The target is the exodeoxyribonuclease 7 small subunit from the PVC group.

Target sequence: MGKKNQTAPASFEEALEELEAILREIESGKVSLEDSLVKYERGNFLIQHCRGILNSAEKRIEEITRNADGTTSTAPMQQPSGED

Starting nanobody, numbered sequentially along the chain: EVQLVESGGGLVQAGGSLGLSCSASGLVSSISSMGWYRQAPGKQREFVARIFSADITTYADTVKGRFTISRDNAKNTVYLQMNSLKPEDTAVYYCSSGAANSPRYWGQGTLVTVSS

Folding the sequences together gives this model.
């Protein structure tokens, strides 16, 4: 098992770039078994991190769409807002 | 905001070695990957090397095996060790941070001259 304390990349694009770099190293066949397992665990972290970013973006798009359809909440003015 | 400052450039004979460093300051929590690029006179800026958070590294084919990128997270500093230098390595070397196709921060550059 690799280490658990993984640092998230600062951006979605950087996460994808790091994942691509990891895949190239593993595919090269020049990485020891132990190093491959560590890189595989880093790759899994990056995939889950990217999933989280995309999921959050989907929720924001759904909220914007619902507010544009006139969904109301506790907003005090004529401006609709979501509570999701 | 992040400021990047390169140092270590100079004149070196072909076959020699030179180490560059790049110190980050300011809002350093906003950076995770750092890299080196270079621009020779009359040429486009080209990628040299990049290091990611988990010490994953990538190199341009033209420098692979001769250059080594590393970082010291405690000092927010990235290094480029350049060995077996060739006159073709002569360029201004720039430190950068951010995605490769849209870097957020650049240093001022440091000149490396390799004489034959």
């Amino acid at each position: 098992m690799g280490k658990k304390n993984q640092t998230a990349p600062a951006s979605f694009e950087e996460a994808l770039e790091e994942l691509e770099a990891i895949l190239r190293e593993i595919e090269s066949g020049k990485v020891s078994l132990e190093d491959s397992l560590v890189k595989y665990e880093r790759g899994n972290f990056l995939i889950q991190h990217c999933r989280g970013i995309l999921n959050s973006a989907e929720k924001r798009i759904e909220e914007i769409t619902r507010n544009a359809d006139g969904t109301t909440s506790t907003a005090p003015m004529q401006q609709p807002s979501g509570e999701d | 905001e992040v400021q990047l400052v390169e140092s270590g450039g100079g004149l070196v004979q072909a076959g020699g070695s030179l180490g560059l460093s790049c110190s980050a300051s300011g809002l350093v929590s906003s950076i995770s990957s750092m890299g080196w690029y270079r621009q020779a006179p009359g040429k486009q800026r080209e990628f040299v090397a990049r290091i990611f958070s988990a010490d994953i590294t990538t190199y341009a084919d033209t420098v692979k095996g001769r250059f080594t990128i590393s970082r010291d997270n405690a000092k927010n500093t990235v290094y480029l060790q350049m060995n077996s230098l060739k006159p073709e390595d002569t360029a201004v070397y720039y430190c950068s941070s951010g995605a490769a196709n849209s870097p957020r921060y650049w240093g001022q550059g440091t000149l490396v001259t390799v004489s034959s």

All structures and binding effects described here were predicted by computation, and none was measured.

## Round 1: S30N and S33L

Both mutations were in the nanobody's CDR1, where S30 grazed target A10 and S33 hydrogen-bonded to target E14. The variant was far less likely to bind, by the model, and the starting design remained the parent sequence. No reliable pose emerged. Leucine has no hydroxyl to offer a carboxylate, a plausible cost, although S30N may have contributed.

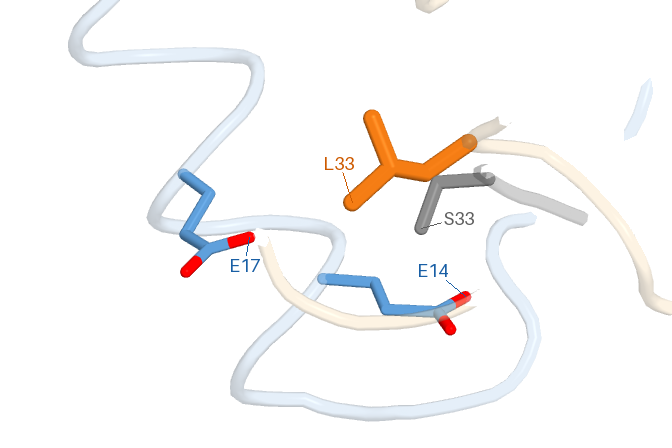
S33L near target E14 and E17, with the old side chain gray, the new one orange and target residues blue. Dashes in these pictures mark polar contacts in a single prediction; only those that persist from model to model count as bonds in the text.

## Round 2: I56A and S102G

In CDR2, I56 packed against target E18, A21, I22 and K39, while S102 in CDR3 had no steady contact. Predicted affinity rose, and both mutations entered the parent sequence.

A56 touched only target A21 and I22, G102 brushed target A10, and the pose shifted. Binder F52 reached target E14, and the backbones of binder A54 and T57 hydrogen-bonded to target K39 and E25, respectively. Binder S33 and A100 lost backbone hydrogen bonds, and T58 stopped packing on target A21. The smaller side chain at 56 may have let CDR2 settle against the helices, though the glycine could also have helped.

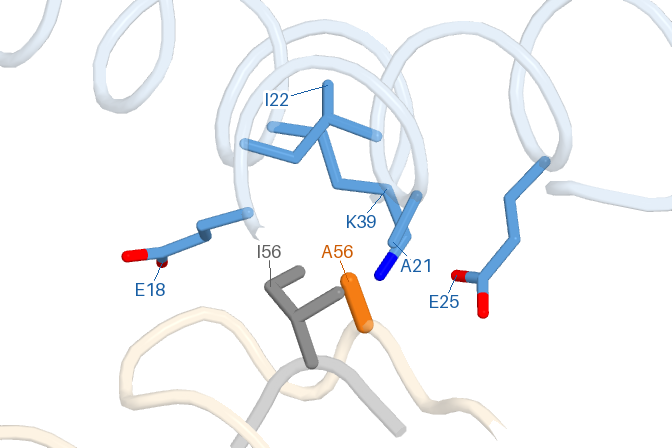
I56A beside target E18, A21, I22, E25 and K39.

## Round 3: S32Y and A54P

Binder S32 packed on target P9 and hydrogen-bonded to E14 and the A10 backbone. Binder A54 lay against target R42, with its backbone bonded to K39. Predicted affinity fell sharply, so the pair was dropped. The model found no convincing complex. Tyrosine probably could not reproduce serine's short-range bonds, and proline may have distorted the CDR2 turn.

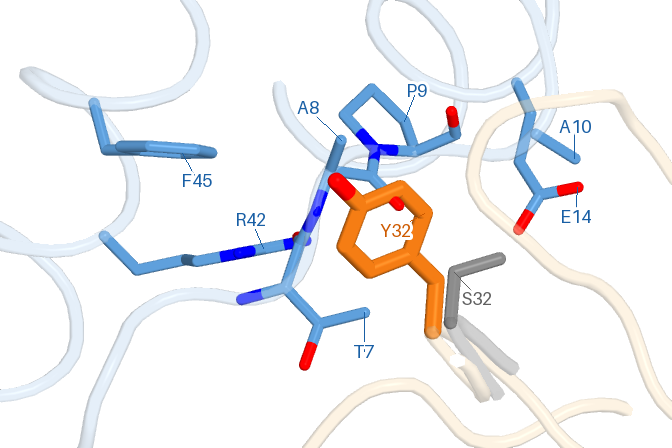
S32Y laid onto the parent's pose, near target P9, A10 and E14.

## Round 4: G98Y and G102Y

These CDR3 glycines both lightly touched target A10, and G98 also grazed E14. The variant was expected to be a much weaker binder and was discarded. With no dependable pose, the cause is uncertain, but the rings may have crowded the target or disfavored loop shapes that glycine allows.

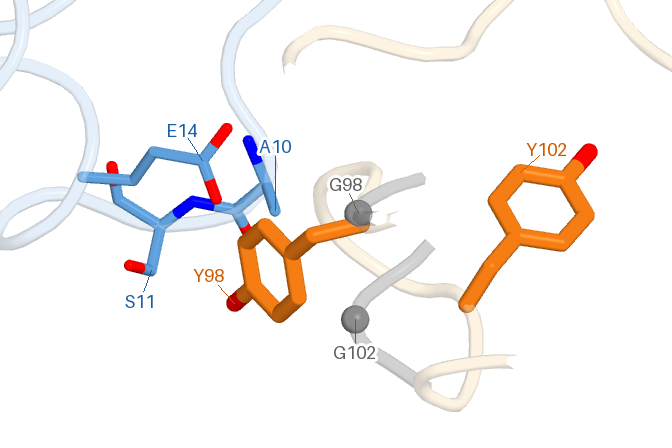
G98Y and G102Y laid onto the parent's pose, near target A10, S11 and E14.

## Round 5: I31M and A56S

Binder I31 only skimmed target T7, whereas A56 rested on target A21 and I22. The model rated binding much less likely, and the parent sequence stood. The variant could not be placed confidently. A hydroxyl may suit that nonpolar patch poorly, or methionine may have disturbed CDR1.

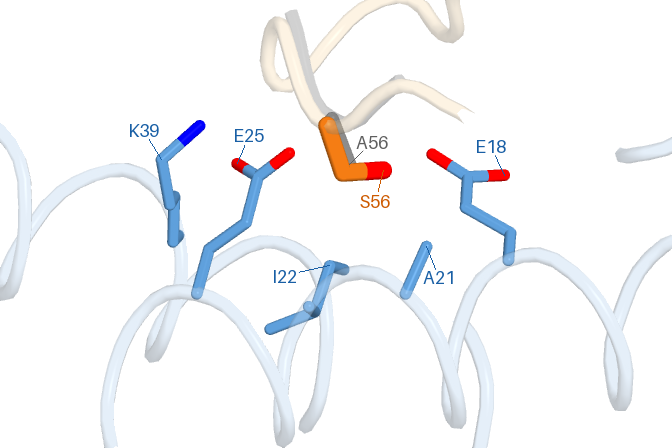
A56S laid onto the parent's pose, facing target A21 and I22.

## Round 6: S53D and A56G

In CDR2, S53 hydrogen-bonded to target R42, and A56 supplied its methyl group to target A21 and I22. Predicted affinity was essentially unchanged, and neither mutation was kept.

D53 packed against and hydrogen-bonded to target T7 instead of pairing with R42, while G56 only brushed target A21 and E25. The backbone bonds from binder A54 and T57 disappeared, but binder R50 met target E14 and binder T58 bonded to target E17. Gains and losses seem to have balanced.

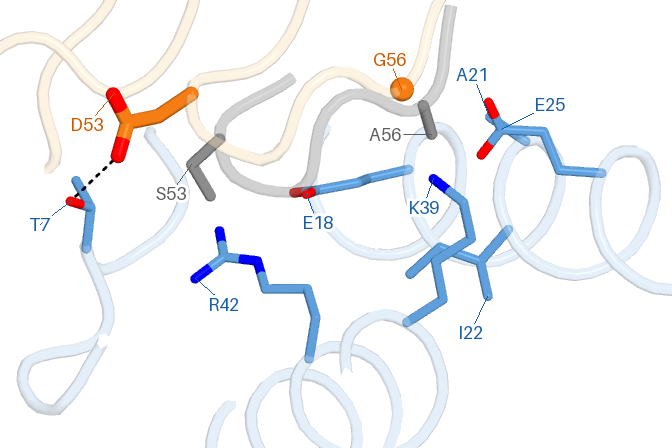
A56G and S53D, with target T7, A21, I22, E25 and R42 among the residues drawn.

## Round 7: F52L and G102S

The ring of binder F52 lay across target E14, E17 and E18, and binder G102 grazed target A10. A large decrease in predicted affinity ruled the variant out, and it had no trustworthy pose. Because the starting design had docked with serine at 102, suspicion falls more on leucine, which may cover the glutamates' carbon stems less well than a flat ring.

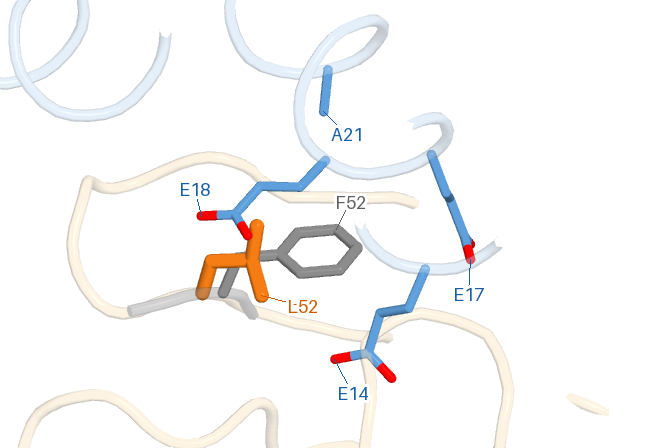
F52L laid onto the parent's pose, over target E14, E17, E18 and A21.

## Round 8: D55F and T57E

Binder D55 made glancing contact with target E25 and K39. Binder T57 hydrogen-bonded to target E25 and, through its backbone, to both R24 and E25. This variant was far less likely to bind, by the model, and was set aside. No credible pose was found. Glutamate at 57 would probably repel target E25, while phenylalanine would add a greasy group beside charged residues.

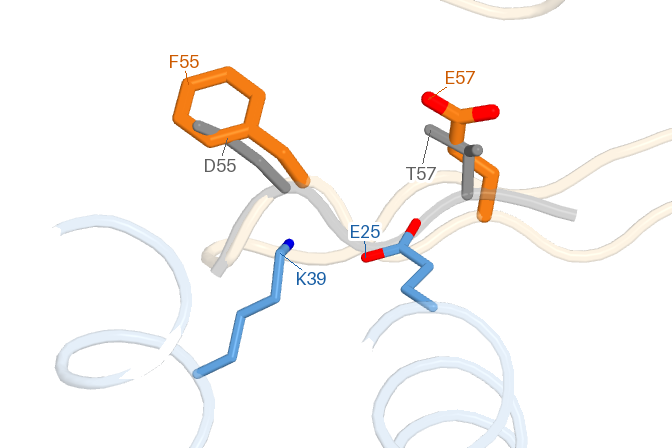
T57E and D55F near target E25 and K39.

## Round 9: S33A and S53G

Binder S33 and S53 hydrogen-bonded to target E14 and R42, respectively. Predicted affinity dropped steeply, leaving the parent sequence in place. The docking was too uncertain to read. Since the R42 bond had been lost without net cost in round 6, the missing hydroxyl at 33 is a reasonable suspect, though glycine might also have loosened CDR2.

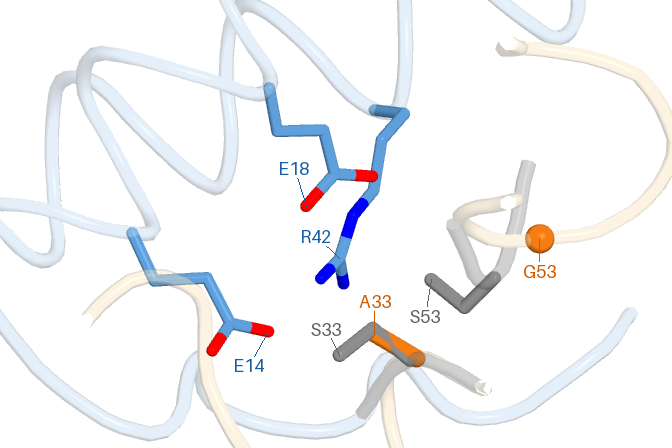
S53G and S33A laid onto the parent's pose, near target E14, E18 and R42.

## Round 10: S30G and F52V

Binder S30 now sat at the edge of target T7, while F52 covered target E14, E17 and E18. The result was expected to be a far weaker binder and was not retained. It lacked a reliable pose. Valine is shorter even than leucine, so lost coverage again seems likely, although S30G was not tested separately.

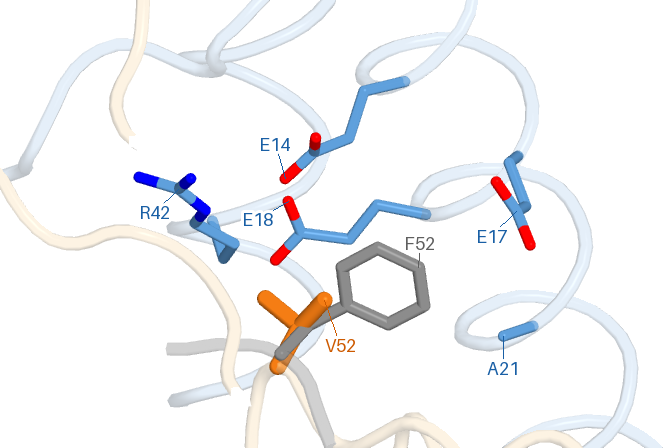
F52V laid onto the parent's pose, near target E14, E17, E18 and A21.

## Round 11: S53K and G102P

These mutations replaced the binder serine bonded to target R42 and the glycine skimming target A10. Predicted affinity decreased greatly, and both were rejected. No clear binding mode appeared. Lysine could be repelled by target R42, and proline could force CDR3 into another shape.

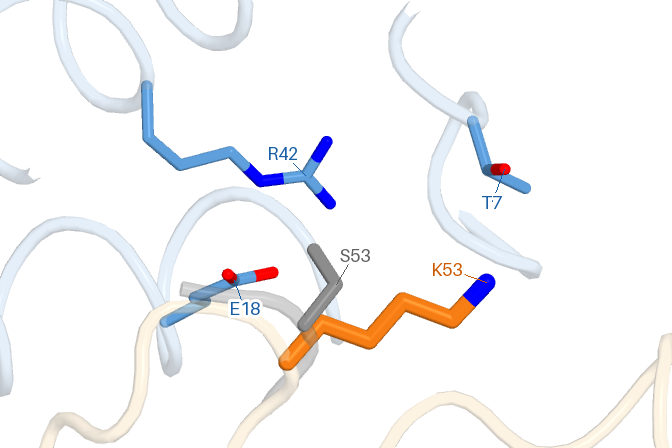
S53K near target T7, E18 and R42.

## Round 12: S29L and G102M

Binder S29 and G102 had only faint contact with target T7 and A10, respectively. By the model, binding became much less likely, so the parent sequence stayed. No pose was convincing, and such slight contacts do not explain the loss. Every replacement of G102 had fared badly, but always alongside another mutation.

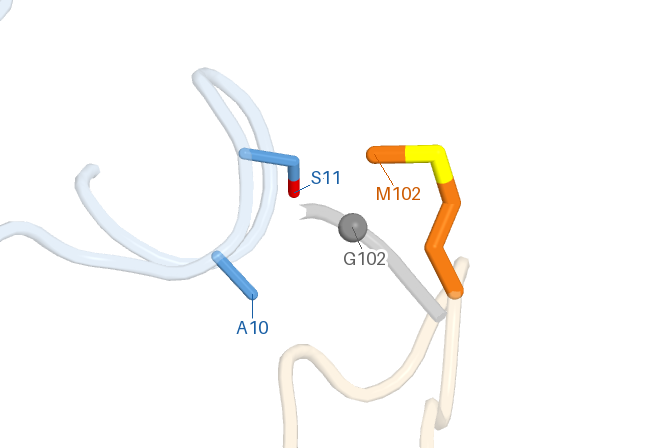
G102M laid onto the parent's pose, beside target A10 and S11.

## Round 13: S53P and A100S

Binder S53 held its hydrogen bond to target R42, and A100 in CDR3 packed on target A8. Predicted affinity increased, and this variant became the parent sequence.

P53 packed against target R42, and neighboring A54 gained packing on target K39. S100 stayed against target A8 and added a hydrogen bond to its backbone. Proline may have steadied the CDR2 turn while serine secured the target's N-terminal loop, but their contributions cannot be separated.

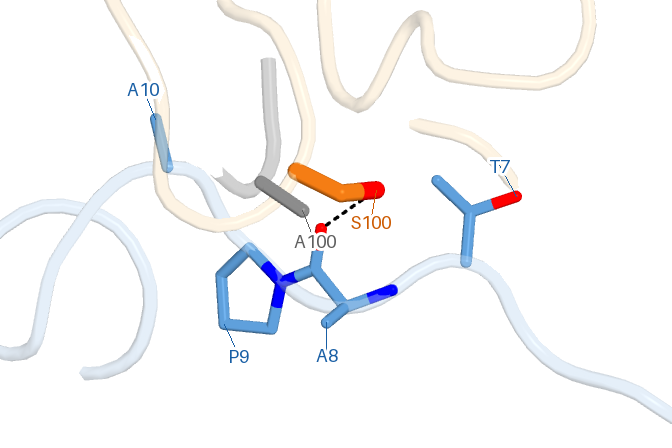
A100S beside target T7, A8, P9 and A10.

## Round 14: A56L and S100T

Binder A56 sat on target A21 and I22, and S100 was packed and bonded against target A8. The variant was expected to be a much weaker binder and was not carried forward.

L56 still touched target A21 and I22, but the pose moved. T100 left target A8 to hydrogen-bond with E17, and binder A99 packed on target E13 and E14. Binder F52 lost its packing on target E14, P53 its packing on R42, and A54 its backbone bond to K39. Like the original isoleucine, leucine may have been too bulky for close seating of CDR2, though threonine could also have driven the shift.

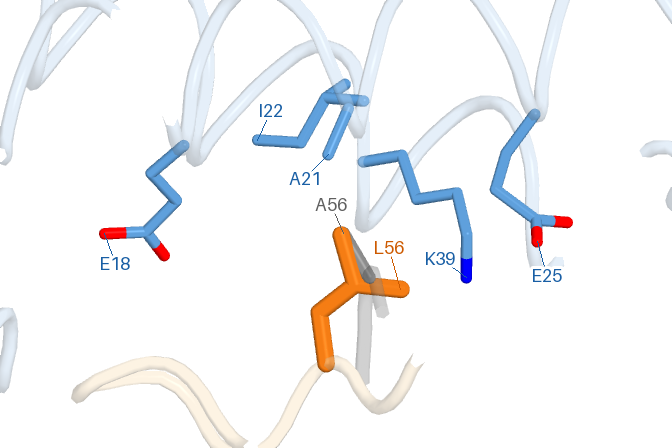
A56L among target E18, A21, I22, E25 and K39.

## Round 15: T58K and A99V

Binder T58 only brushed target A21 and R24, and A99 did the same to target A10. Predicted affinity rose, and both mutations joined the parent sequence. K58 packed along target E17 and formed a salt bridge with it, whereas V99 remained marginal at target A10. A long, positive side chain suits this acidic helix face and is the likelier explanation, though it was not tested alone.

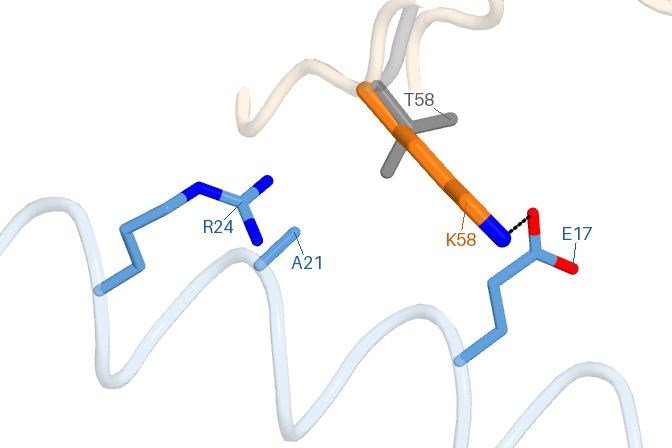
T58K near target E17, A21 and R24.

## Round 16: F52K and P53N

Binder F52 now packed on target E17, E18 and A21, and P53 on target R42. Predicted affinity fell a long way, and the parent sequence was kept. The model produced no dependable complex. Positive charge near the glutamates apparently could not make up for removing the ring and the rigid proline together.

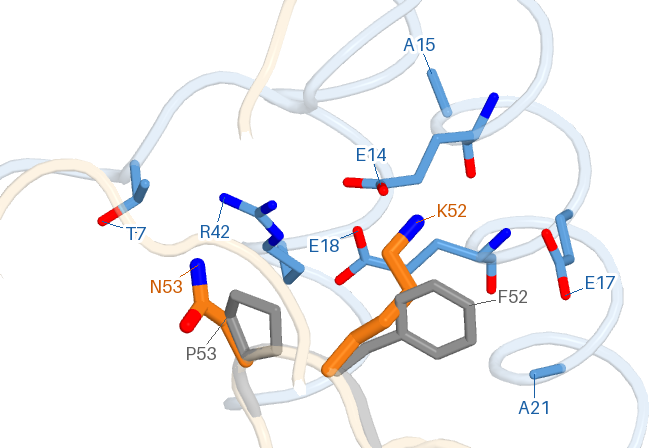
F52K and P53N laid onto the parent's pose, near target E17, E18, A21 and R42.

## The final design

The best design came from round 15 and carried S53P, I56A, T58K, A99V, A100S and S102G. It was expected to be a far stronger binder than the start, with moderate confidence in the modelled interface.

Final sequence: EVQLVESGGGLVQAGGSLGLSCSASGLVSSISSMGWYRQAPGKQREFVARIFPADATKYADTVKGRFTISRDNAKNTVYLQMNSLKPEDTAVYYCSSGVSNGPRYWGQGTLVTVSS

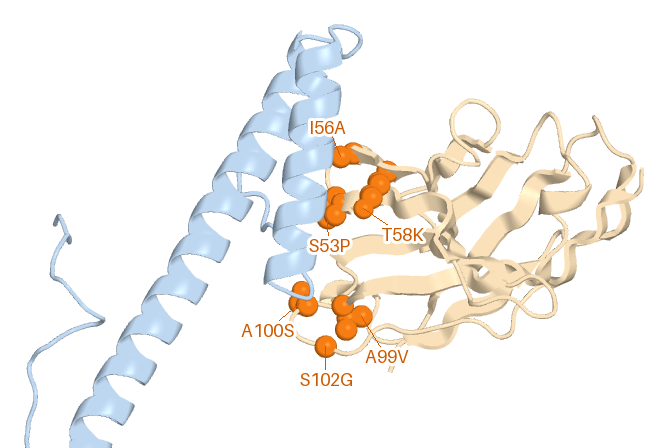
The final complex, with the target pale blue, the binder pale orange and the mutated side chains as orange spheres.

## What the predictions favor

On the target's acidic helix face, the predictions favor an aromatic ring at binder position 52, covering target E17, E18 and A21, with positive charges nearby. Binder R50 and K58 formed salt bridges with target E17, and binder R104 with target E14. Small hydroxyl side chains suited binder positions 32 and 33, which bonded to target E14, and position 100, which bonded to the target A8 backbone.

The rest of CDR2 did best when compact: proline at 53 against target R42, alanine at 54 against K39 and R42, alanine at 56 on A21 and I22, and threonine at 57 bonded to R24 and E25.

The predictions argue against replacing binder F52, removing the hydroxyl at 33, adding bulk at 32, 56, 98 or 102, and placing like charges beside target E25 or R42. Because mutations came in pairs, each of these preferences remains an inference.